Mutating a nanobody against a Barwin domain-containing protein

The target is a Barwin domain-containing protein from Tremella mesenterica.

Target sequence: MISTQIIFIMLVTTAWAAPTKTIMERATHTGRGVWYLPGGTPGIPSGTPGTCGYTNTNQDLVVGLSPQLFPEDDFCGRTVVITNTNNNFTATAQVVNECTTFLCPSTDDIEMSTTLFTTLGGYLIFGTFPVIWNFE

Starting nanobody, numbered sequentially along the chain: QVQLVESGGGLVQAGGTLKLSCAASGSVSSFNRMAWYRQAPGKQRELVASIFLNGILDYADSVKGRFTISKDNAENTLYLRMNSLKPEDTAVYYCKARAWVDGKSRAYWGQGTQVTVSS

This is the structural model for those sequences.
């Protein structure tokens, strides 16, 4: 007498993030840097947290990354090294936000606080400059 | 623990309309950002639309003017109304929410809902 009992083993896989994240962490990103106001504009309440939950001022050295890079928790709070390729000025900054697709139409575009933008030799009236950047 | 459950997917003819829902539950004070992503077979997951804590709306170029994201704070539910659907909108649609939990920013994903648009 053979009793057949089919046991369904449900294998849960959670690996959708790992290979993409590792590639992004090691890659040199080439895009445009654009400025934004992490501390807000007139008429918007000061202290509204960005995507990562931090509350920042326009004087903080902080960035936002493309939402296409941002399916992962691990990029919040990460340090990036940014070079303005027009002048080779370099600075470090903390990831605190997700950029809108309007400001960051390319995956490798990066938004910067106004202080970071001018520290890298940008003029606010021109709006952008070419960058390379890496996770530190 | 945070849970996100999508619903409202299905089969629809080109030019049709669907409304997706994402019911959010869990012990969190607020979500910093909620979004819809989609993944077509053989493609990477891509942003469709998002709503920020400060009310800013962001749409992928491919869906601007056709899709509308909204949130019902009383029901803690995110919506995506999809009008003028095209075969290229065929994908699994995922709800994503980001919340501050125990001093950390964390992203949460739903299981996804299939949208199929026939020509």

All structures and mutation effects here come from computed predictions, not measurements.

1. Is the R33E+R98H mutant a poorer binder than the starting baseline? Prediction: yes, far poorer. Binder R33 (CDR1) and R98 (CDR3) both rest against target T51, and R33 forms a salt bridge with target E98. The mutant has no reliable pose. Placing glutamate beside glutamate may cause repulsion, but neither mutation is isolated.

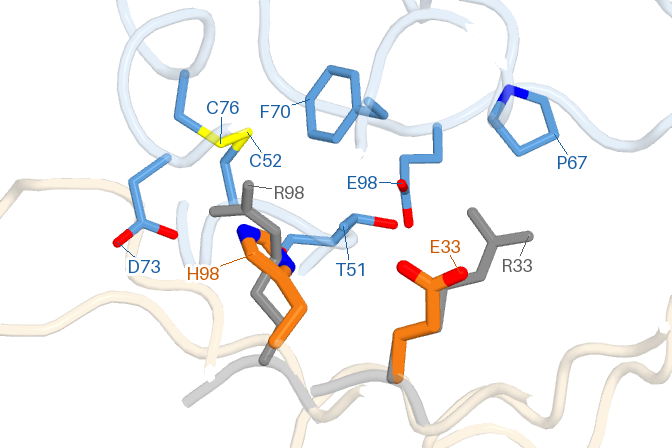
R33E+R98H overlaid on the baseline pose near target T51 and E98, with old side chains gray, new ones orange and target residues blue. Throughout, dashed lines are the polar contacts of just the one model drawn; the description keeps to bonds found in a majority of the models.

2. Would N32L+I56Y mature affinity? Prediction: yes, and it becomes the baseline. Binder position 32 (CDR1) shifts from target T51 to G53, while tyrosine at 56 (CDR2) lies against target T100, which isoleucine only grazed. Added nonpolar contact may help, though binder W100 loses touch with target Y54.

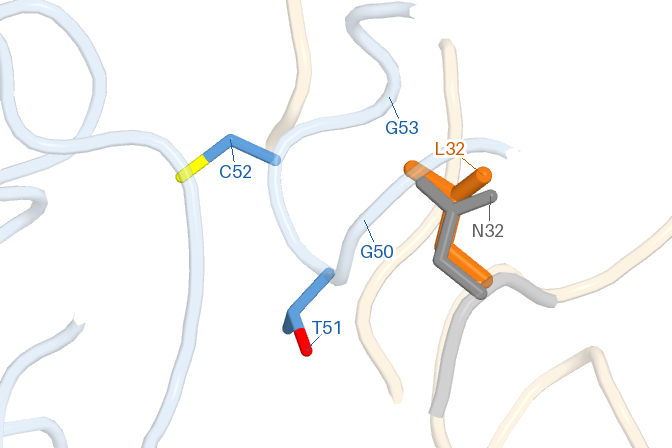
N32L near target T51 and G53.

3. Is F52L+D58A likely to strengthen binding? Prediction: no, it probably weakens it greatly. In CDR2, F52 and D58 both contact target T100, and D58 hydrogen-bonds to the backbone and side chain of target T101. Alanine cannot replace those bonds, and leucine lacks the ring; either loss could explain why no dependable pose emerges.

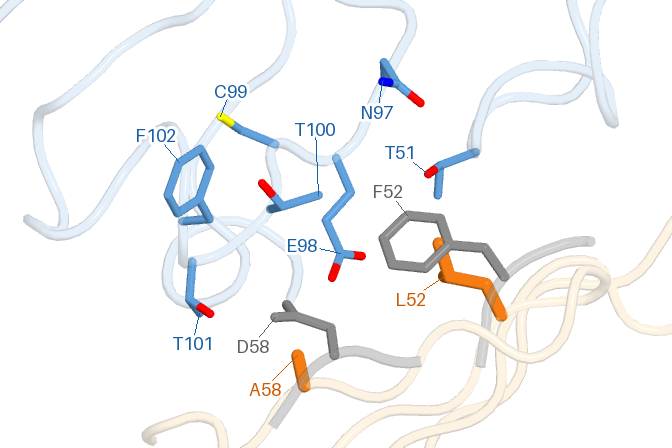
F52L+D58A near target T100 and T101.

4. Is L32Y+L53F a poorer binder than the baseline? Prediction: yes, much poorer. Binder L32 sits against target G53, and L53 (CDR2) against target P49. The larger rings might fit this loop badly, but the mutant's placement is too uncertain to say.

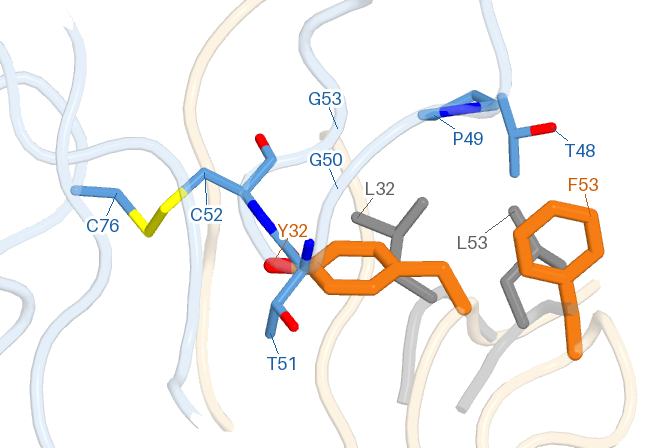
L32Y+L53F overlaid on the baseline pose near target P49 and G53.

5. Would R33L+R98L mature affinity? Prediction: no, it erodes it sharply. Both binder arginines touch target T51, with R33 bridging to target E98 and R98 now to target D74. Leucines cannot pair with these acids, and no convincing pose remains. Which loss matters is unresolved.

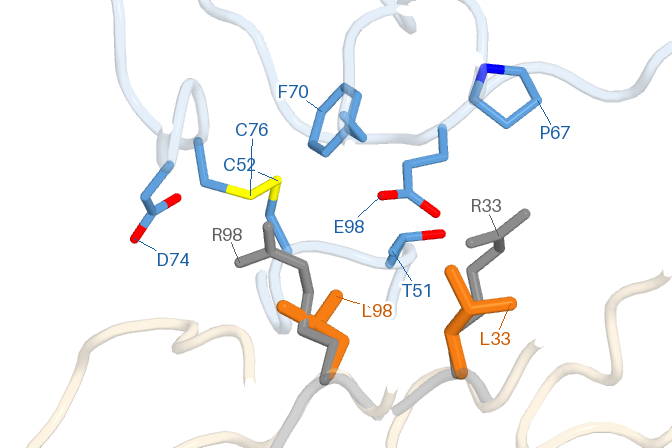
R33L+R98L overlaid on the baseline pose near target T51, D74 and E98.

6. Is N54Y likely to strengthen binding? Prediction: yes, likely, and it is carried forward. Binder N54 (CDR2) only brushes target T48, whereas tyrosine reaches target I44. The longer aromatic side chain plausibly covers a hydrophobic spot that asparagine leaves unused.

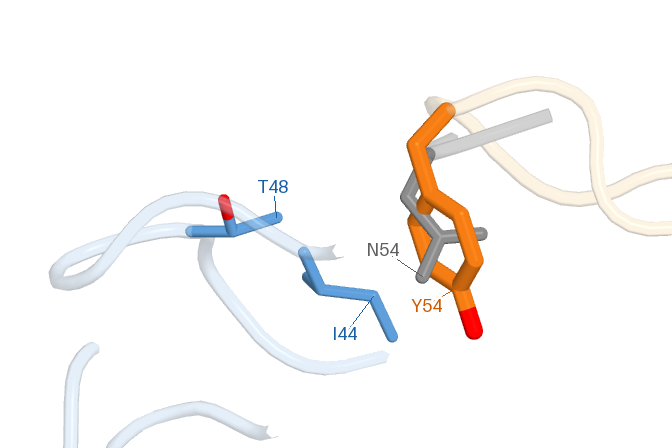
N54Y near target I44 and T48.

7. Is F52Y+W100L a poorer binder than the baseline? Prediction: no, a better one, and the new baseline. Binder Y52 keeps phenylalanine's contact with target T100, adds T51, and hydrogen-bonds to the backbone of target E98 and C99. In CDR3, L100 hardly reaches target G53, where tryptophan rested, and binder L32 shifts back to target T51. The new hydroxyl is an attractive explanation, but it is not tested alone.

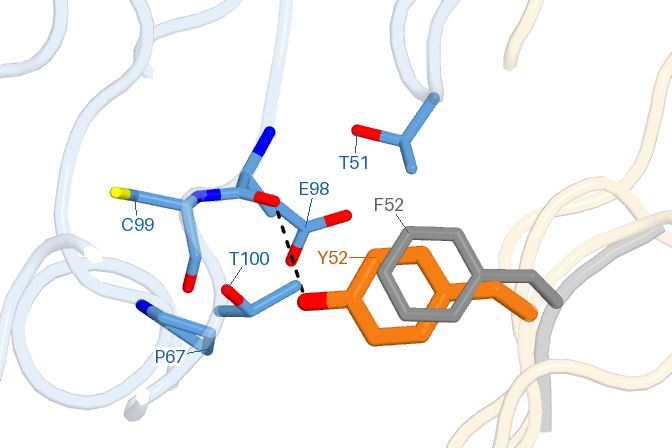
F52Y near target T51, E98, C99 and T100.

8. Would D102G mature affinity? Prediction: no, affinity stays flat and the baseline stands. Neither aspartate nor glycine at this CDR3 position makes lasting contact with the target, so the charge appears dispensable.

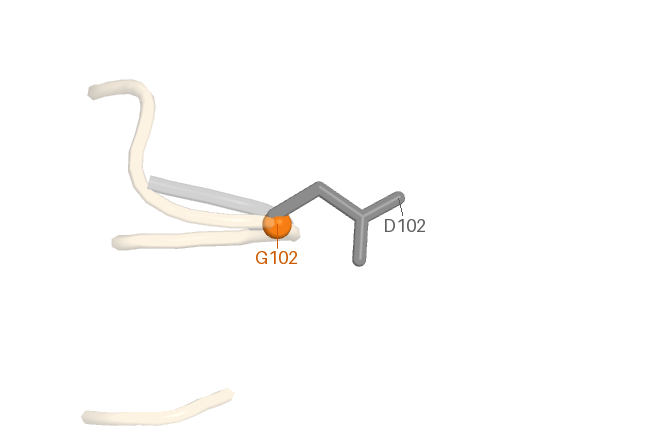
D102G, with no target residue close enough to draw.

9. Is L32F+L53F likely to strengthen binding? Prediction: no, probably neutral, so it is not kept. Binder F32 extends leucine's contact with target T51 to P49 and G53, while position 53 moves from target P49 to T48. Binder K96 (CDR3) loses its salt bridge with target E98, perhaps offsetting the gain. Rings are evidently tolerable here, so bulk alone is an unlikely explanation for mutant 4, though the baseline has changed.

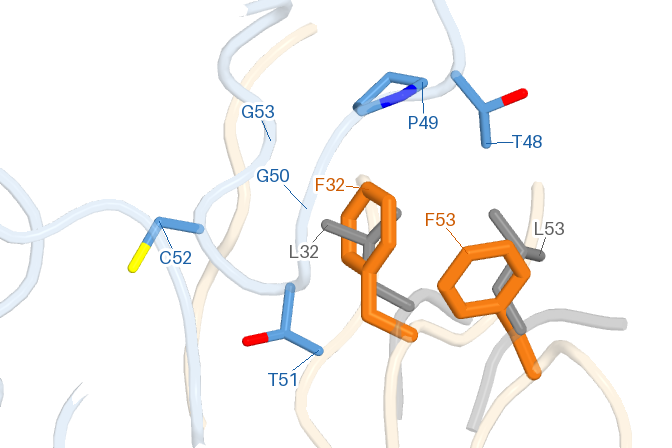
L32F+L53F near target T48, P49, T51 and G53.

10. Is R33V a poorer binder than the baseline? Prediction: no, an equivalent one, and the baseline stays. Valine keeps arginine's contact with target T51 but gives up target P67 and the salt bridge with target E98. That bridge therefore looks optional, raising suspicion that binder R98 was the costly loss in mutants 1 and 5.

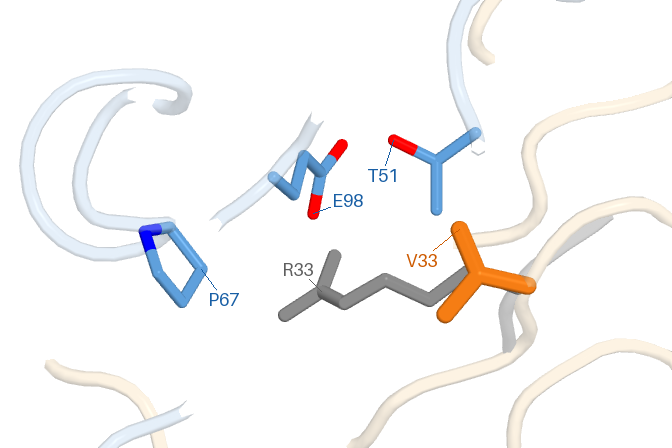
R33V near target T51, P67 and E98.

11. Would L32N+S105Y mature affinity? Prediction: no, it erodes it severely. Binder L32 touches target T51, while S105 (CDR3) hydrogen-bonds to the T51 backbone and nestles against target C52. The mutant finds no reliable pose. Tyrosine may crowd the serine's niche, but losing leucine could also contribute.

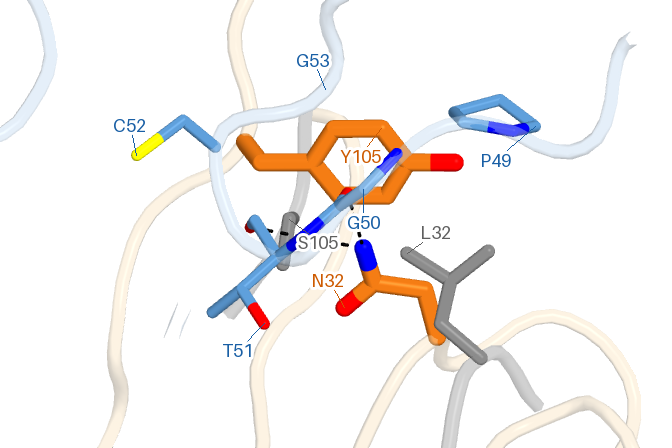
L32N+S105Y near target T51, C52 and G53.

12. Is Y52L+D58W likely to strengthen binding? Prediction: no, it probably weakens it greatly. Leucine at binder position 52 only skims target T51 and E98, losing tyrosine's bonds to the target backbone. Tryptophan at 58 abandons target T100 and T101 for P67 and Q68. Framework Y37 and R45 also lose their hydrogen bonds to target P67 and Q68, suggesting a wider disturbance.

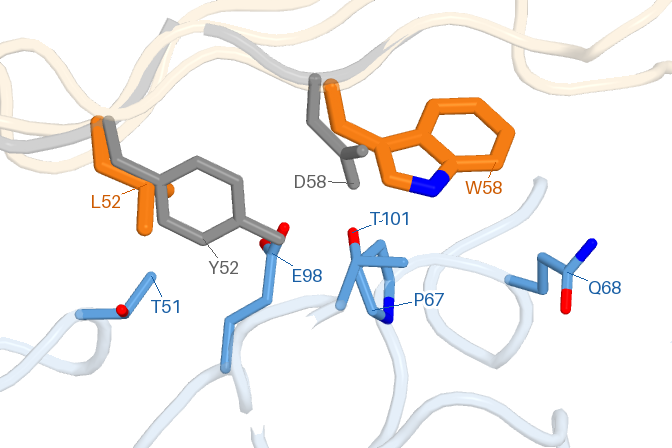
Y52L+D58W near target T51, P67, Q68, E98 and T101, with the old binder overlaid on the new pose.

13. Is Y56L a poorer binder than the baseline? Prediction: no, about equivalent, and it is not adopted. Leucine retains little of tyrosine's contact with target T100, while binder Y59 regains a backbone hydrogen bond to target T101. The ring at 56 seems unnecessary in this setting.

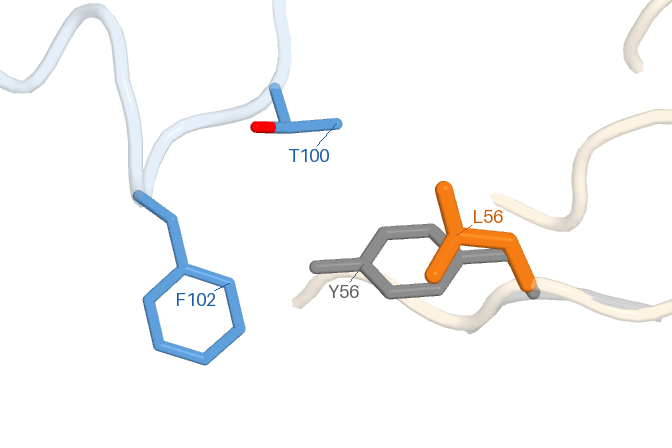
Y56L near target T100 and F102.

14. Would R33I+L53N mature affinity? Prediction: yes, and it becomes the baseline. Binder I33 keeps arginine's contact with target T51 and E98, without the salt bridge or the P67 contact. N53 replaces leucine's nonpolar contact with target P49 by a hydrogen bond to its backbone. An amide plausibly suits this exposed backbone, but the mutations share the credit.

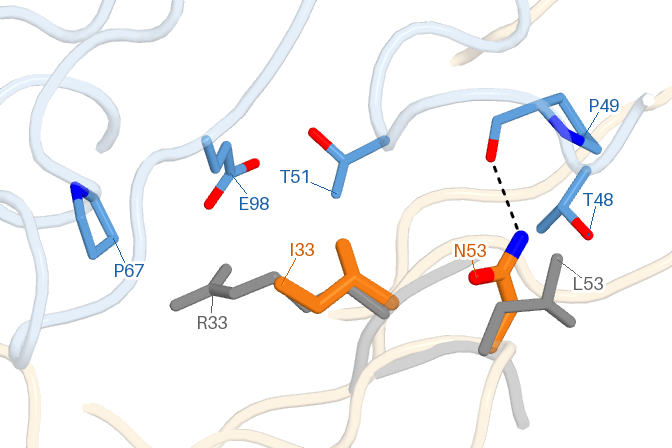
R33I+L53N near target P49, T51 and E98.

15. Is K96V+S105N likely to strengthen binding? Prediction: no, it probably weakens it greatly. Binder K96 supplies the remaining salt bridge to target E98, and S105 hydrogen-bonds to the backbone of target C52. No trustworthy pose emerges. Valine may leave the acid unpaired, or asparagine may fit poorly where serine sat.

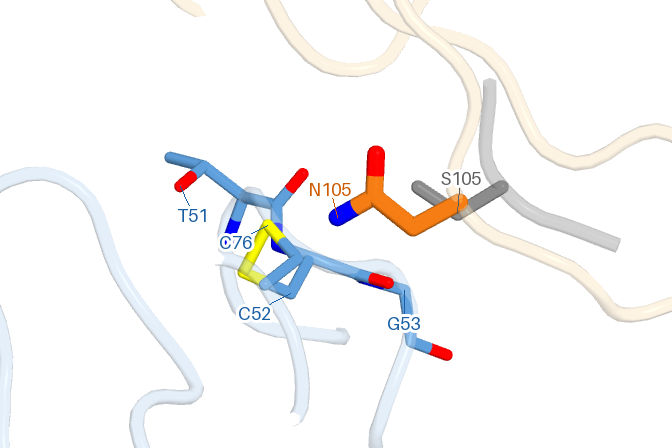
S105N overlaid on the baseline pose near target T51, C52 and G53.

16. Is Y54N a poorer binder than the baseline? Prediction: yes, poorer, so tyrosine stays. Asparagine gives up target I44 and merely grazes target P45, while binder L32 and N53 lose their hold on target P49. This reversal of mutant 6 supports the value of reaching I44.

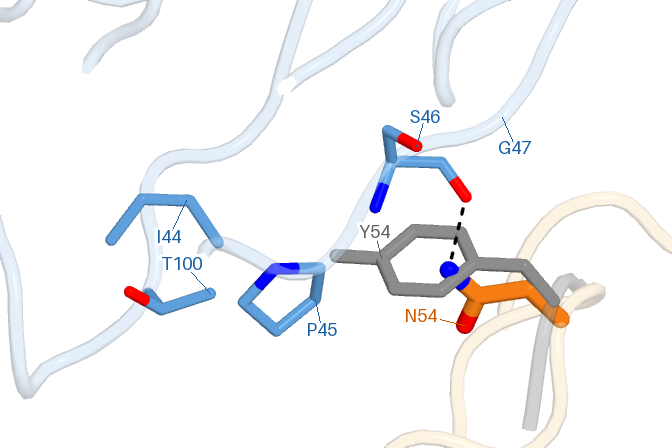
Y54N near target I44 and P45.

17. Would L32I mature affinity? Prediction: no, it erodes it sharply. Binder L32 spans target P49, T51 and G53, whereas isoleucine touches only T51. Binder I33 also loses its contacts with target T51 and E98, and N53 its bond to target P49. Since the two side chains are isomers, branching next to the backbone may be what spoils the fit.

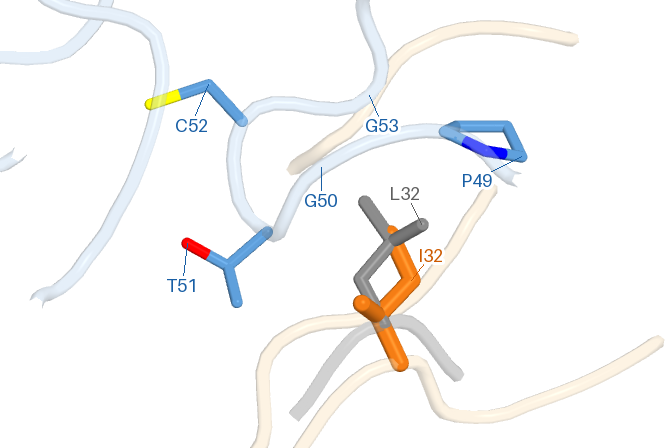
L32I near target P49, T51 and G53.

The best design overall is mutant 14, carrying N32L+R33I+F52Y+L53N+N54Y+I56Y+W100L. It has a confidently modelled interface and is predicted to bind far better than the start.

Final sequence: QVQLVESGGGLVQAGGTLKLSCAASGSVSSFLIMAWYRQAPGKQRELVASIYNYGYLDYADSVKGRFTISKDNAENTLYLRMNSLKPEDTAVYYCKARALVDGKSRAYWGQGTQVTVSS

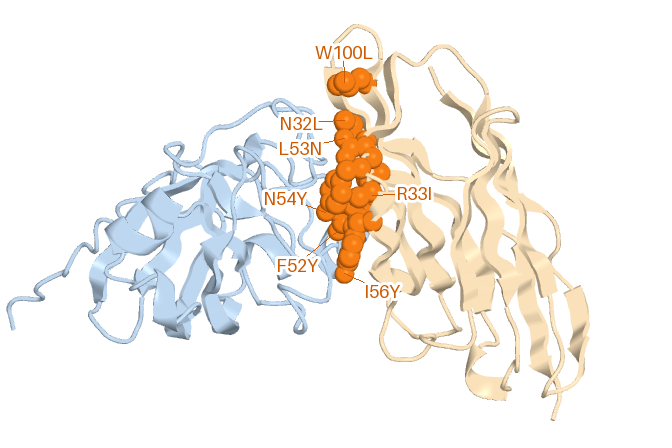
The final complex, with the target pale blue, the binder pale orange and side chains that differ from the start as orange spheres.

What does this target want from a binder? Along the target loop from I44 to G53, the predictions favor leucine at binder position 32 and tyrosine at 54, the choices best supported by single mutations. They also favor nonpolar isoleucine at 33 together with a hydrogen-bonding asparagine at 53.

At target E98 to T101, they favor binder Y52 and D58, which combine close contact with hydrogen bonds. They also favor keeping binder K96 and R98 opposite target E98 and D74, and the small, polar S105 beside target C52, although these positions change only in double mutants. Framework Y37, R45, L47 and W109 hold target P67, Q68 and P71 and are untested. Binder positions 56 and 102 look tolerant.

The predictions argue against isoleucine at binder position 32, asparagine at 54, and paired replacements of 52 and 58, 33 and 98, 96 and 105, or 32 and 105 like those tried here.